# Substitutions in a Minibinder Against Dephospho-CoA Kinase

The target was the GTP-dependent dephospho-CoA kinase of Halobacterium salinarum.

Target sequence: MSETDAAATLPADARDAFKSPIGPVYTDAAALLADATPPIIAVGDVVTYHLVDAGQTPAVAVVDGRTERDAVRPAVRDAIPEPDLTVASEPGTVSVSLVRALVDAIADADATVVSVDGEEDLAVVPAVLAAPADATVVYGQPGEGMVRVPVTDAGRAEMRERADRLETTAAFWRLVD

Starting binder sequence: MKLLNYKEMMQFFELYADEMDDEMFERIEKELENFEDLEIEFEAIKEFIERRIEELKEELRRR

A model of the two together, with the target as the first chain:
Amino acid sequence: MSETDAAATLPADARDAFKSPIGPVYTDAAALLADATPPIIAVGDVVTYHLVDAGQTPAVAVVDGRTERDAVRPAVRDAIPEPDLTVASEPGTVSVSLVRALVDAIADADATVVSVDGEEDLAVVPAVLAAPADATVVYGQPGEGMVRVPVTDAGRAEMRERADRLETTAAFWRLVD
Amino acid sequence: MKLLNYKEMMQFFELYADEMDDEMFERIEKELENFEDLEIEFEAIKEFIERRIEELKEELRRR
């Protein structure tokens, strides 16, 4: 199986599964951080920027080129360190290489920035499923705010329910387990 | 009812970044600066931002 093959794919008719926040919602990064427990795994350029600006470098940050291609985001780009690695993941998919990079980054003692050539939004799924107990995954949801996902048994169960809406492969499950 | 200060308004606004091009972002950002010294109800700011994004998409599409 190629590294660029999809480990999971979001069917067009399942996009609604990810519209509601999976955890408590915040409009202030400092307030979110006060409720969060490390390690912190951030998914999204803007969320990563706000966490860093509030004084917390995430243990893992997953970012994409959309913010780097958007001129209104220079401050966000400048606040996020250079990527440690770049992986491809087609829109609407989670590639094998992305899941592997994320799992490796979570295990790494040094803070890691994973850049996604494509779209990083679905990385929240493997992040919650693979993160250690009591980690915190943070992502942004336009129209709602910044979402704090505590990686508890309940948080994993909720994310597993959403992952059931994806077309997953055996590779996906081998990597997050 | 949640009231947002300016910092919270900007943090919330920036989450919409992927829905805007550079011109749209700059124009709405400038409009939000008018609220710098205010605290405004969350739903009002959400409605303002979402309405302005929609209006500007239509305006710029016509150019």

All structures and outcomes described here were computed rather than measured, and real binding may differ.

1. M20K+F25D+F42R put charges at three hydrophobic binder positions. Met20 had no stable target contact, Phe25 lay against target Val72 and Arg73, and Phe42 against target Thr27. The variant was predicted to be a large setback. It could not be placed reliably on the target, perhaps because two aromatic contacts were lost together.

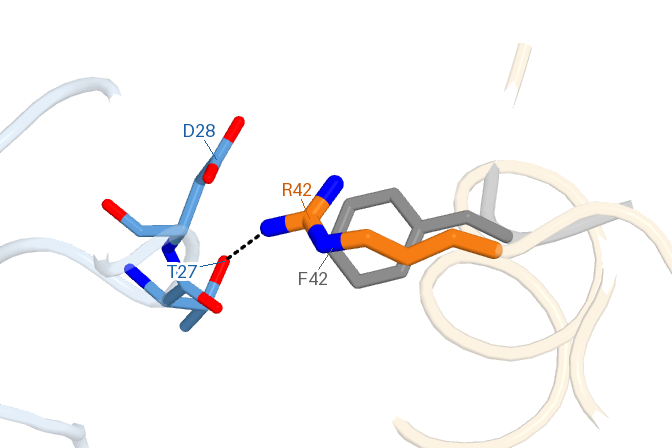
F42R near target Thr27 and Asp28, with the old binder overlaid on the new pose, the old side chain gray, the new one orange and target residues blue. The close-ups each come from a single predicted structure, whose polar contacts are dashed; some don't hold up in repeat predictions, and the text doesn't count them.

2. In E14Y+L15M+A17Y+F25L, binder Glu14 had formed a hydrogen bond with target His50 and a salt bridge with Arg73, while Leu15 had covered target Val46, Gly145 and Met146. Ala17 had grazed target Val46 and Asp70, and Phe25 had met Val72 and Arg73. Predicted affinity came out far behind that of the parent sequence. No dependable binding mode emerged, possibly because both polar and nonpolar contacts of helix 1 were disturbed.

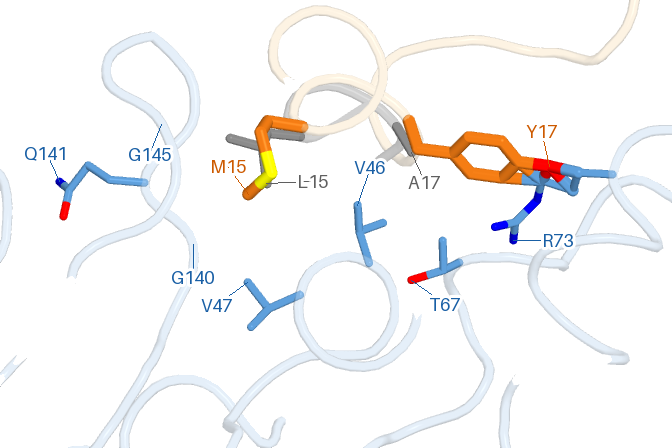
L15M and A17Y, with target residues including Val46, Arg73 and Gly145.

3. E8Q+F12H+E19F+K46Q replaced binder Glu8 and Lys46, hydrogen-bonded respectively to target Thr27 and the Gly143 backbone. Phe12 had rested on target Gly143, Glu144 and Gly145, and Glu19 had brushed target Pro142. Predicted binding went down sharply, and the binder's position became uncertain. Glycines leave backbone exposed, a surface that may suit phenylalanine better than the smaller, more polar histidine.

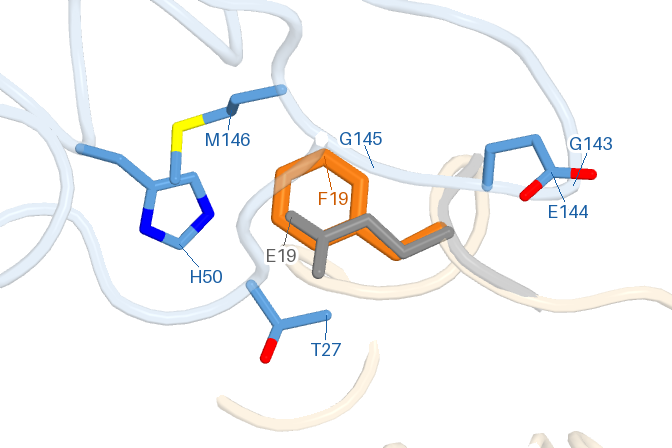
E19F, with the old binder overlaid on the new pose and target residues including His50, Gly143 and Met146.

4. F25L+I28L altered binder helix 2, where Phe25 had contacted target Val72 and Arg73 and Ile28 had no lasting target contact. The predicted binding outlook was positive, and this variant became the parent sequence. Leu25 only skimmed target Arg69 and Ala71, and binder Tyr16 lost its packing against target Gly143, so the contacts did not explain the gain.

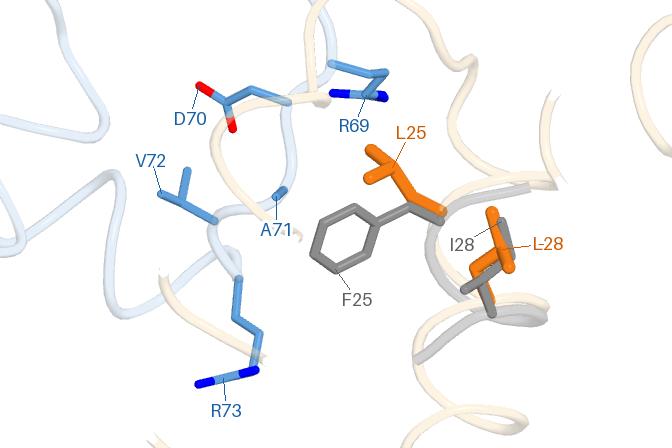
F25L and I28L beside target residues Arg69 through Arg73.

5. F12L+E14Y+L15M changed three neighbors on binder helix 1. Phe12 had covered target Gly143 to Gly145, Glu14 had engaged target His50 and Arg73, and Leu15 had met target Val46, Gly145 and Met146. When the variant was modeled, the complex was greatly destabilized. It had no well-defined arrangement, suggesting that this face required a close fit, although no substitution was tested alone.

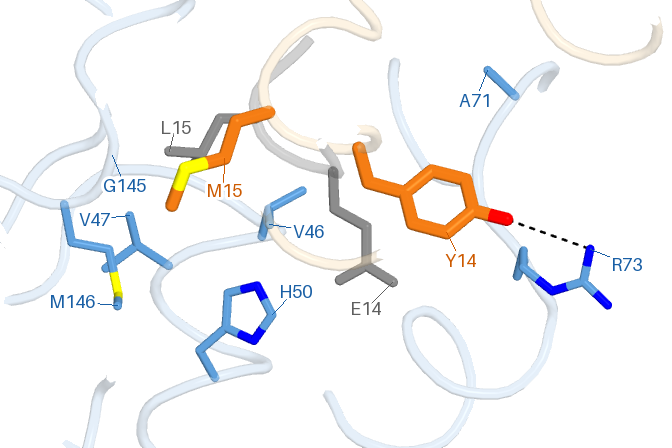
L15M and E14Y, with target residues including Val46, His50 and Met146.

6. E14W+L25F+L60K replaced binder Glu14, the partner of target His50 and Arg73, along with the marginally engaged Leu25 and the noncontacting Leu60. The variant was predicted to be a stronger binder and became the parent sequence. Trp14 lay against target His50, Arg73 and Val76, while Phe25 only grazed Arg73. The backbone of binder Gln11 gained a hydrogen bond to target His50, and binder Asp22 met target Asp70. The broad indole ring may have compensated for the lost polar bonds.

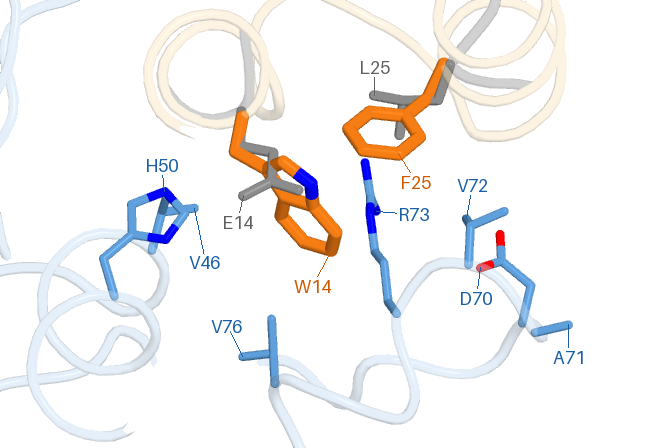
E14W and L25F, with target residues including His50, Arg73 and Val76.

7. In Q11H+F12Q+M20W+D22T, binder Gln11 had hydrogen-bonded to target Ala29 and His50, and Phe12 had covered target Gly143 to Gly145. Met20 had brushed target Arg73, with which Asp22 had formed a salt bridge. The prediction indicated a major setback. No reliable placement was found, plausibly reflecting the combined loss of aromatic packing and a charge pair.

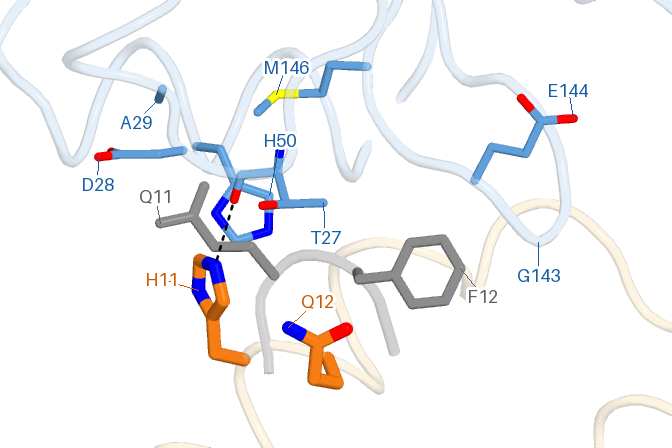
Q11H and F12Q, with target residues including Ala29, His50 and Gly143.

8. Q11L+W14E+R27E+L28I replaced binder Gln11, which had bonded to the target Ala29 backbone and touched His50 and Met146, and Trp14, which had covered target His50, Arg73 and Val76. Arg27 and Leu28 had no persistent target contacts. Predicted affinity came out slightly ahead, making this the parent sequence. Leu11 nestled against target Thr27, His50 and Met146, and Glu14 touched target Val46 and hydrogen-bonded to His50. Binder Lys7 and Asp18 gained salt bridges to target Asp53 and Arg66, respectively. Reduced packing by binder Phe12, Leu15 and Tyr16 may have offset part of the benefit.

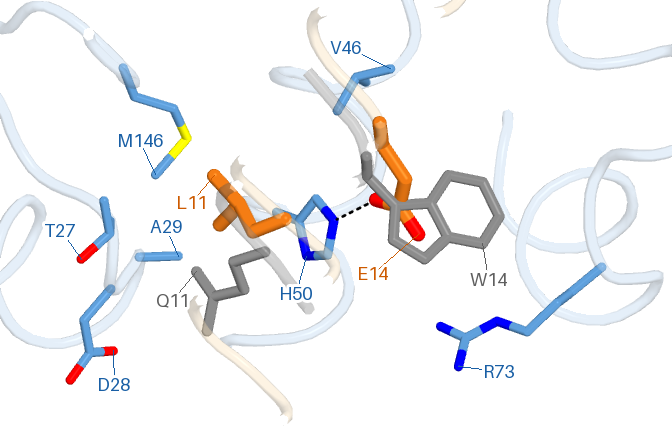
Q11L and W14E, with target residues including Thr27, His50 and Met146.

9. In E14F+F25L+E29V, binder Glu14 had contacted target Val46 and His50, Phe25 had rested on target Ala71, and Glu29 had skimmed target Arg73. Computed binding fell steeply. Phe14 met target Val46, Val72 and Arg73, while Leu25 and Val29 lay by Ala71. Binder Tyr6 reached target Arg73, but binder Glu8 and Leu11 left target Thr27. Helix 1 may have shifted unfavorably without the hydrogen bond from Glu14.

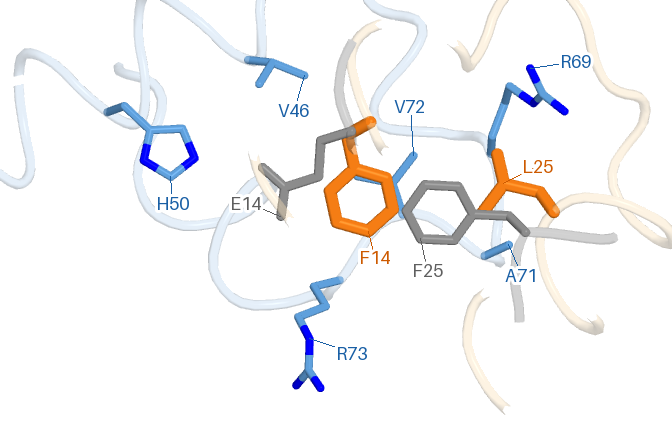
E14F and F25L, with target residues including Val46, Ala71 and Arg73.

10. D18E+F25L lengthened binder Asp18, which had paired with target Arg66 near Asp64, and replaced Phe25, which had touched target Ala71. The predicted outlook was about neutral, and the parent sequence was retained. Glu18 lost the salt bridge and approached the like charges of target Asp70, Glu119 and Asp121. Leu25 spanned target Ala71 to Arg73, and binder Ala17 gained a backbone hydrogen bond to Ala71. These effects may have canceled.

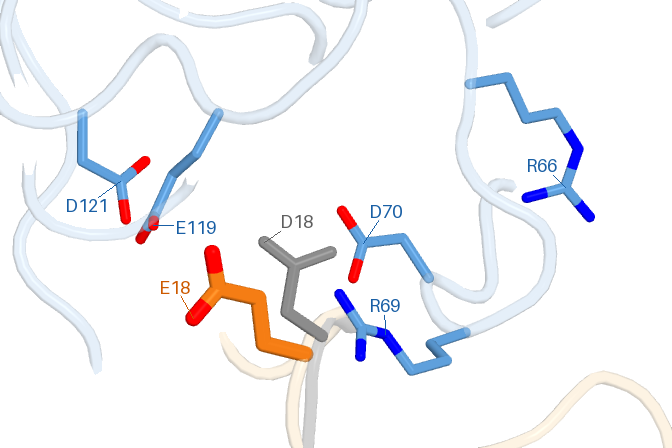
D18E among target Arg66, Arg69, Asp70, Glu119 and Asp121.

11. In L15F+E19Y+D22M+E50H, binder Leu15 had sat on target Val46 and Gly145, and Asp22 on target Ala71. Glu19 and Glu50 had lightly touched target Pro142 and Gly143, respectively. The modeled complex was strongly destabilized, and its geometry was unresolved. Phenylalanine may have been too bulky for position 15, though the other substitutions could have contributed.

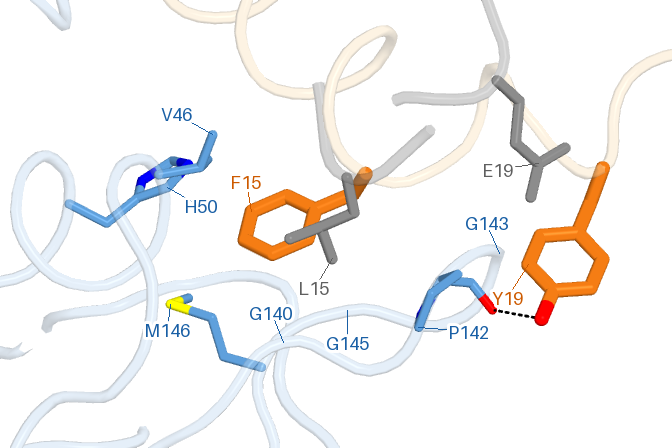
L15F and E19Y, with target residues including Val46, Pro142 and Gly145.

12. L11Q+L15M+E26K+E36K replaced binder Leu11, on target Thr27, His50 and Met146, and Leu15, on target Val46 and Gly145. Neither glutamate had consistently touched the target. The variant was predicted to be a much weaker binder. It lacked a trustworthy placement, perhaps because two flexible side chains could not reproduce the fit of branched leucines.

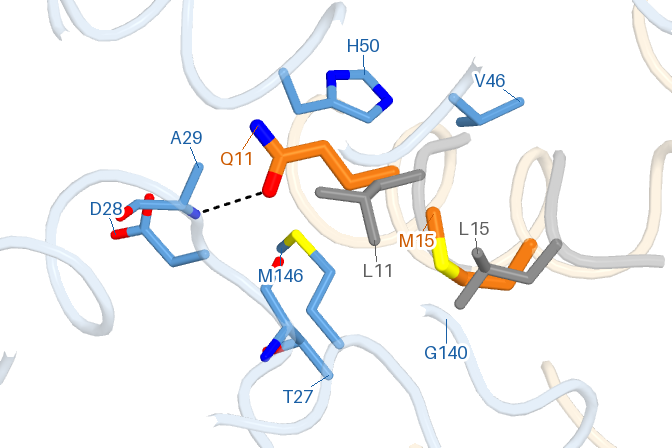
L15M and L11Q, with target residues including Val46, His50 and Met146.

13. L11Q+F12L+E14Y+A17Q again removed binder Leu11 from target Thr27, His50 and Met146. Phe12 had covered target Gly143 and Glu144, Glu14 had met target Val46 and His50, and Ala17 had no regular partner. The variant was a predicted setback. Gln11 hydrogen-bonded to target Ala29 and His50, Tyr14 lay against target Tyr49, His50 and Val76, and Gln17 reached target Val46 and Ala71. However, Leu12 made only glancing contact, and binder Lys2 and Lys7 lost their bonds to target Thr27 and Asp53. These losses probably outweighed the gains.

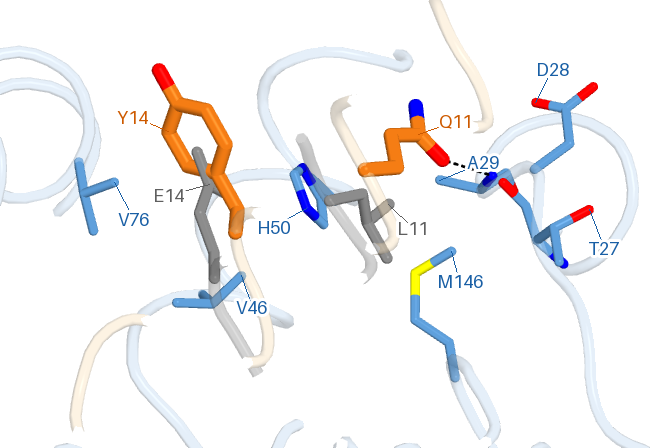
L11Q and E14Y, with target residues including Ala29, His50 and Val76.

14. In M10K+L11Q+E26K+E36K, only binder Leu11 had steadily contacted the target, at Thr27, His50 and Met146. Predicted binding dropped greatly. Gln11 bonded to the target Ala29 backbone and packed only against His50, while Lys26 touched target Val72. Binder Lys2 and Lys7 again lost their bonds. Because earlier parent sequences had tolerated Gln11, the added positive charge may have contributed, although the contacts did not account for so large a drop.

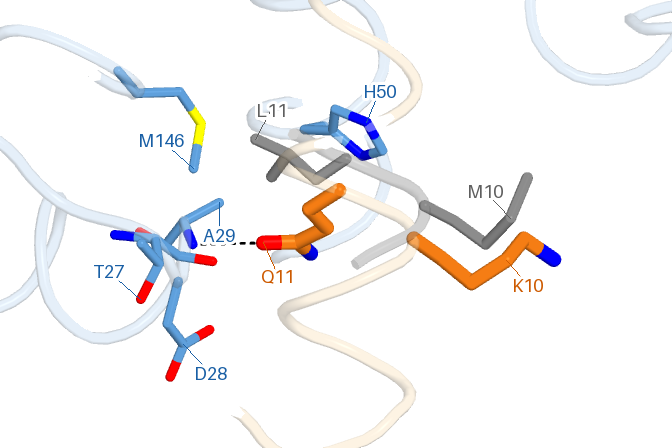
L11Q and M10K with target Thr27, Asp28, Ala29, His50 and Met146.

Variant 8 was the best design and was predicted to bind far better than the starting sequence. After reversions at positions 14, 25 and 28, its net substitutions were Q11L+R27E+L60K. Only Leu11 among these contacted the target, but its contribution was never isolated.

Final binder sequence: MKLLNYKEMMLFFELYADEMDDEMFEEIEKELENFEDLEIEFEAIKEFIERRIEELKEEKRRR

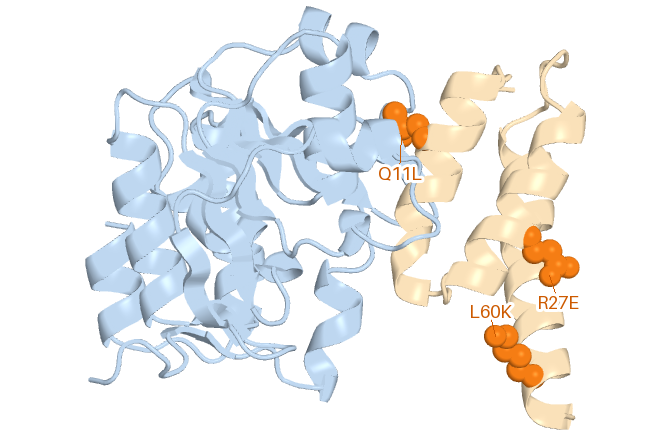
The final complex, with the target pale blue, the binder pale orange and side chains differing from the start as orange spheres.

The predictions favored an interface carried by binder helix 1. Its nonpolar center placed Leu11 against target Thr27, His50 and Met146, Leu15 against target Val46 and Gly145, and the aromatic Phe12 and Tyr16 over the target surface around Gly143. Around this center, binder Lys2 and Glu8 hydrogen-bonded to target Thr27 and Lys46 to the target Gly143 backbone, while Lys7 and Asp18 paired with target Asp53 and Arg66. Binder position 14 accepted glutamate or tryptophan, and position 25 phenylalanine or leucine.

The predictions disfavored every variant that replaced binder Phe12 or Leu15, put tyrosine or phenylalanine at position 14, returned Leu11 to glutamine, or charged positions 25 and 42. Although these substitutions always came with others, the pattern favored preserving the shape of the nonpolar center together with its polar rim.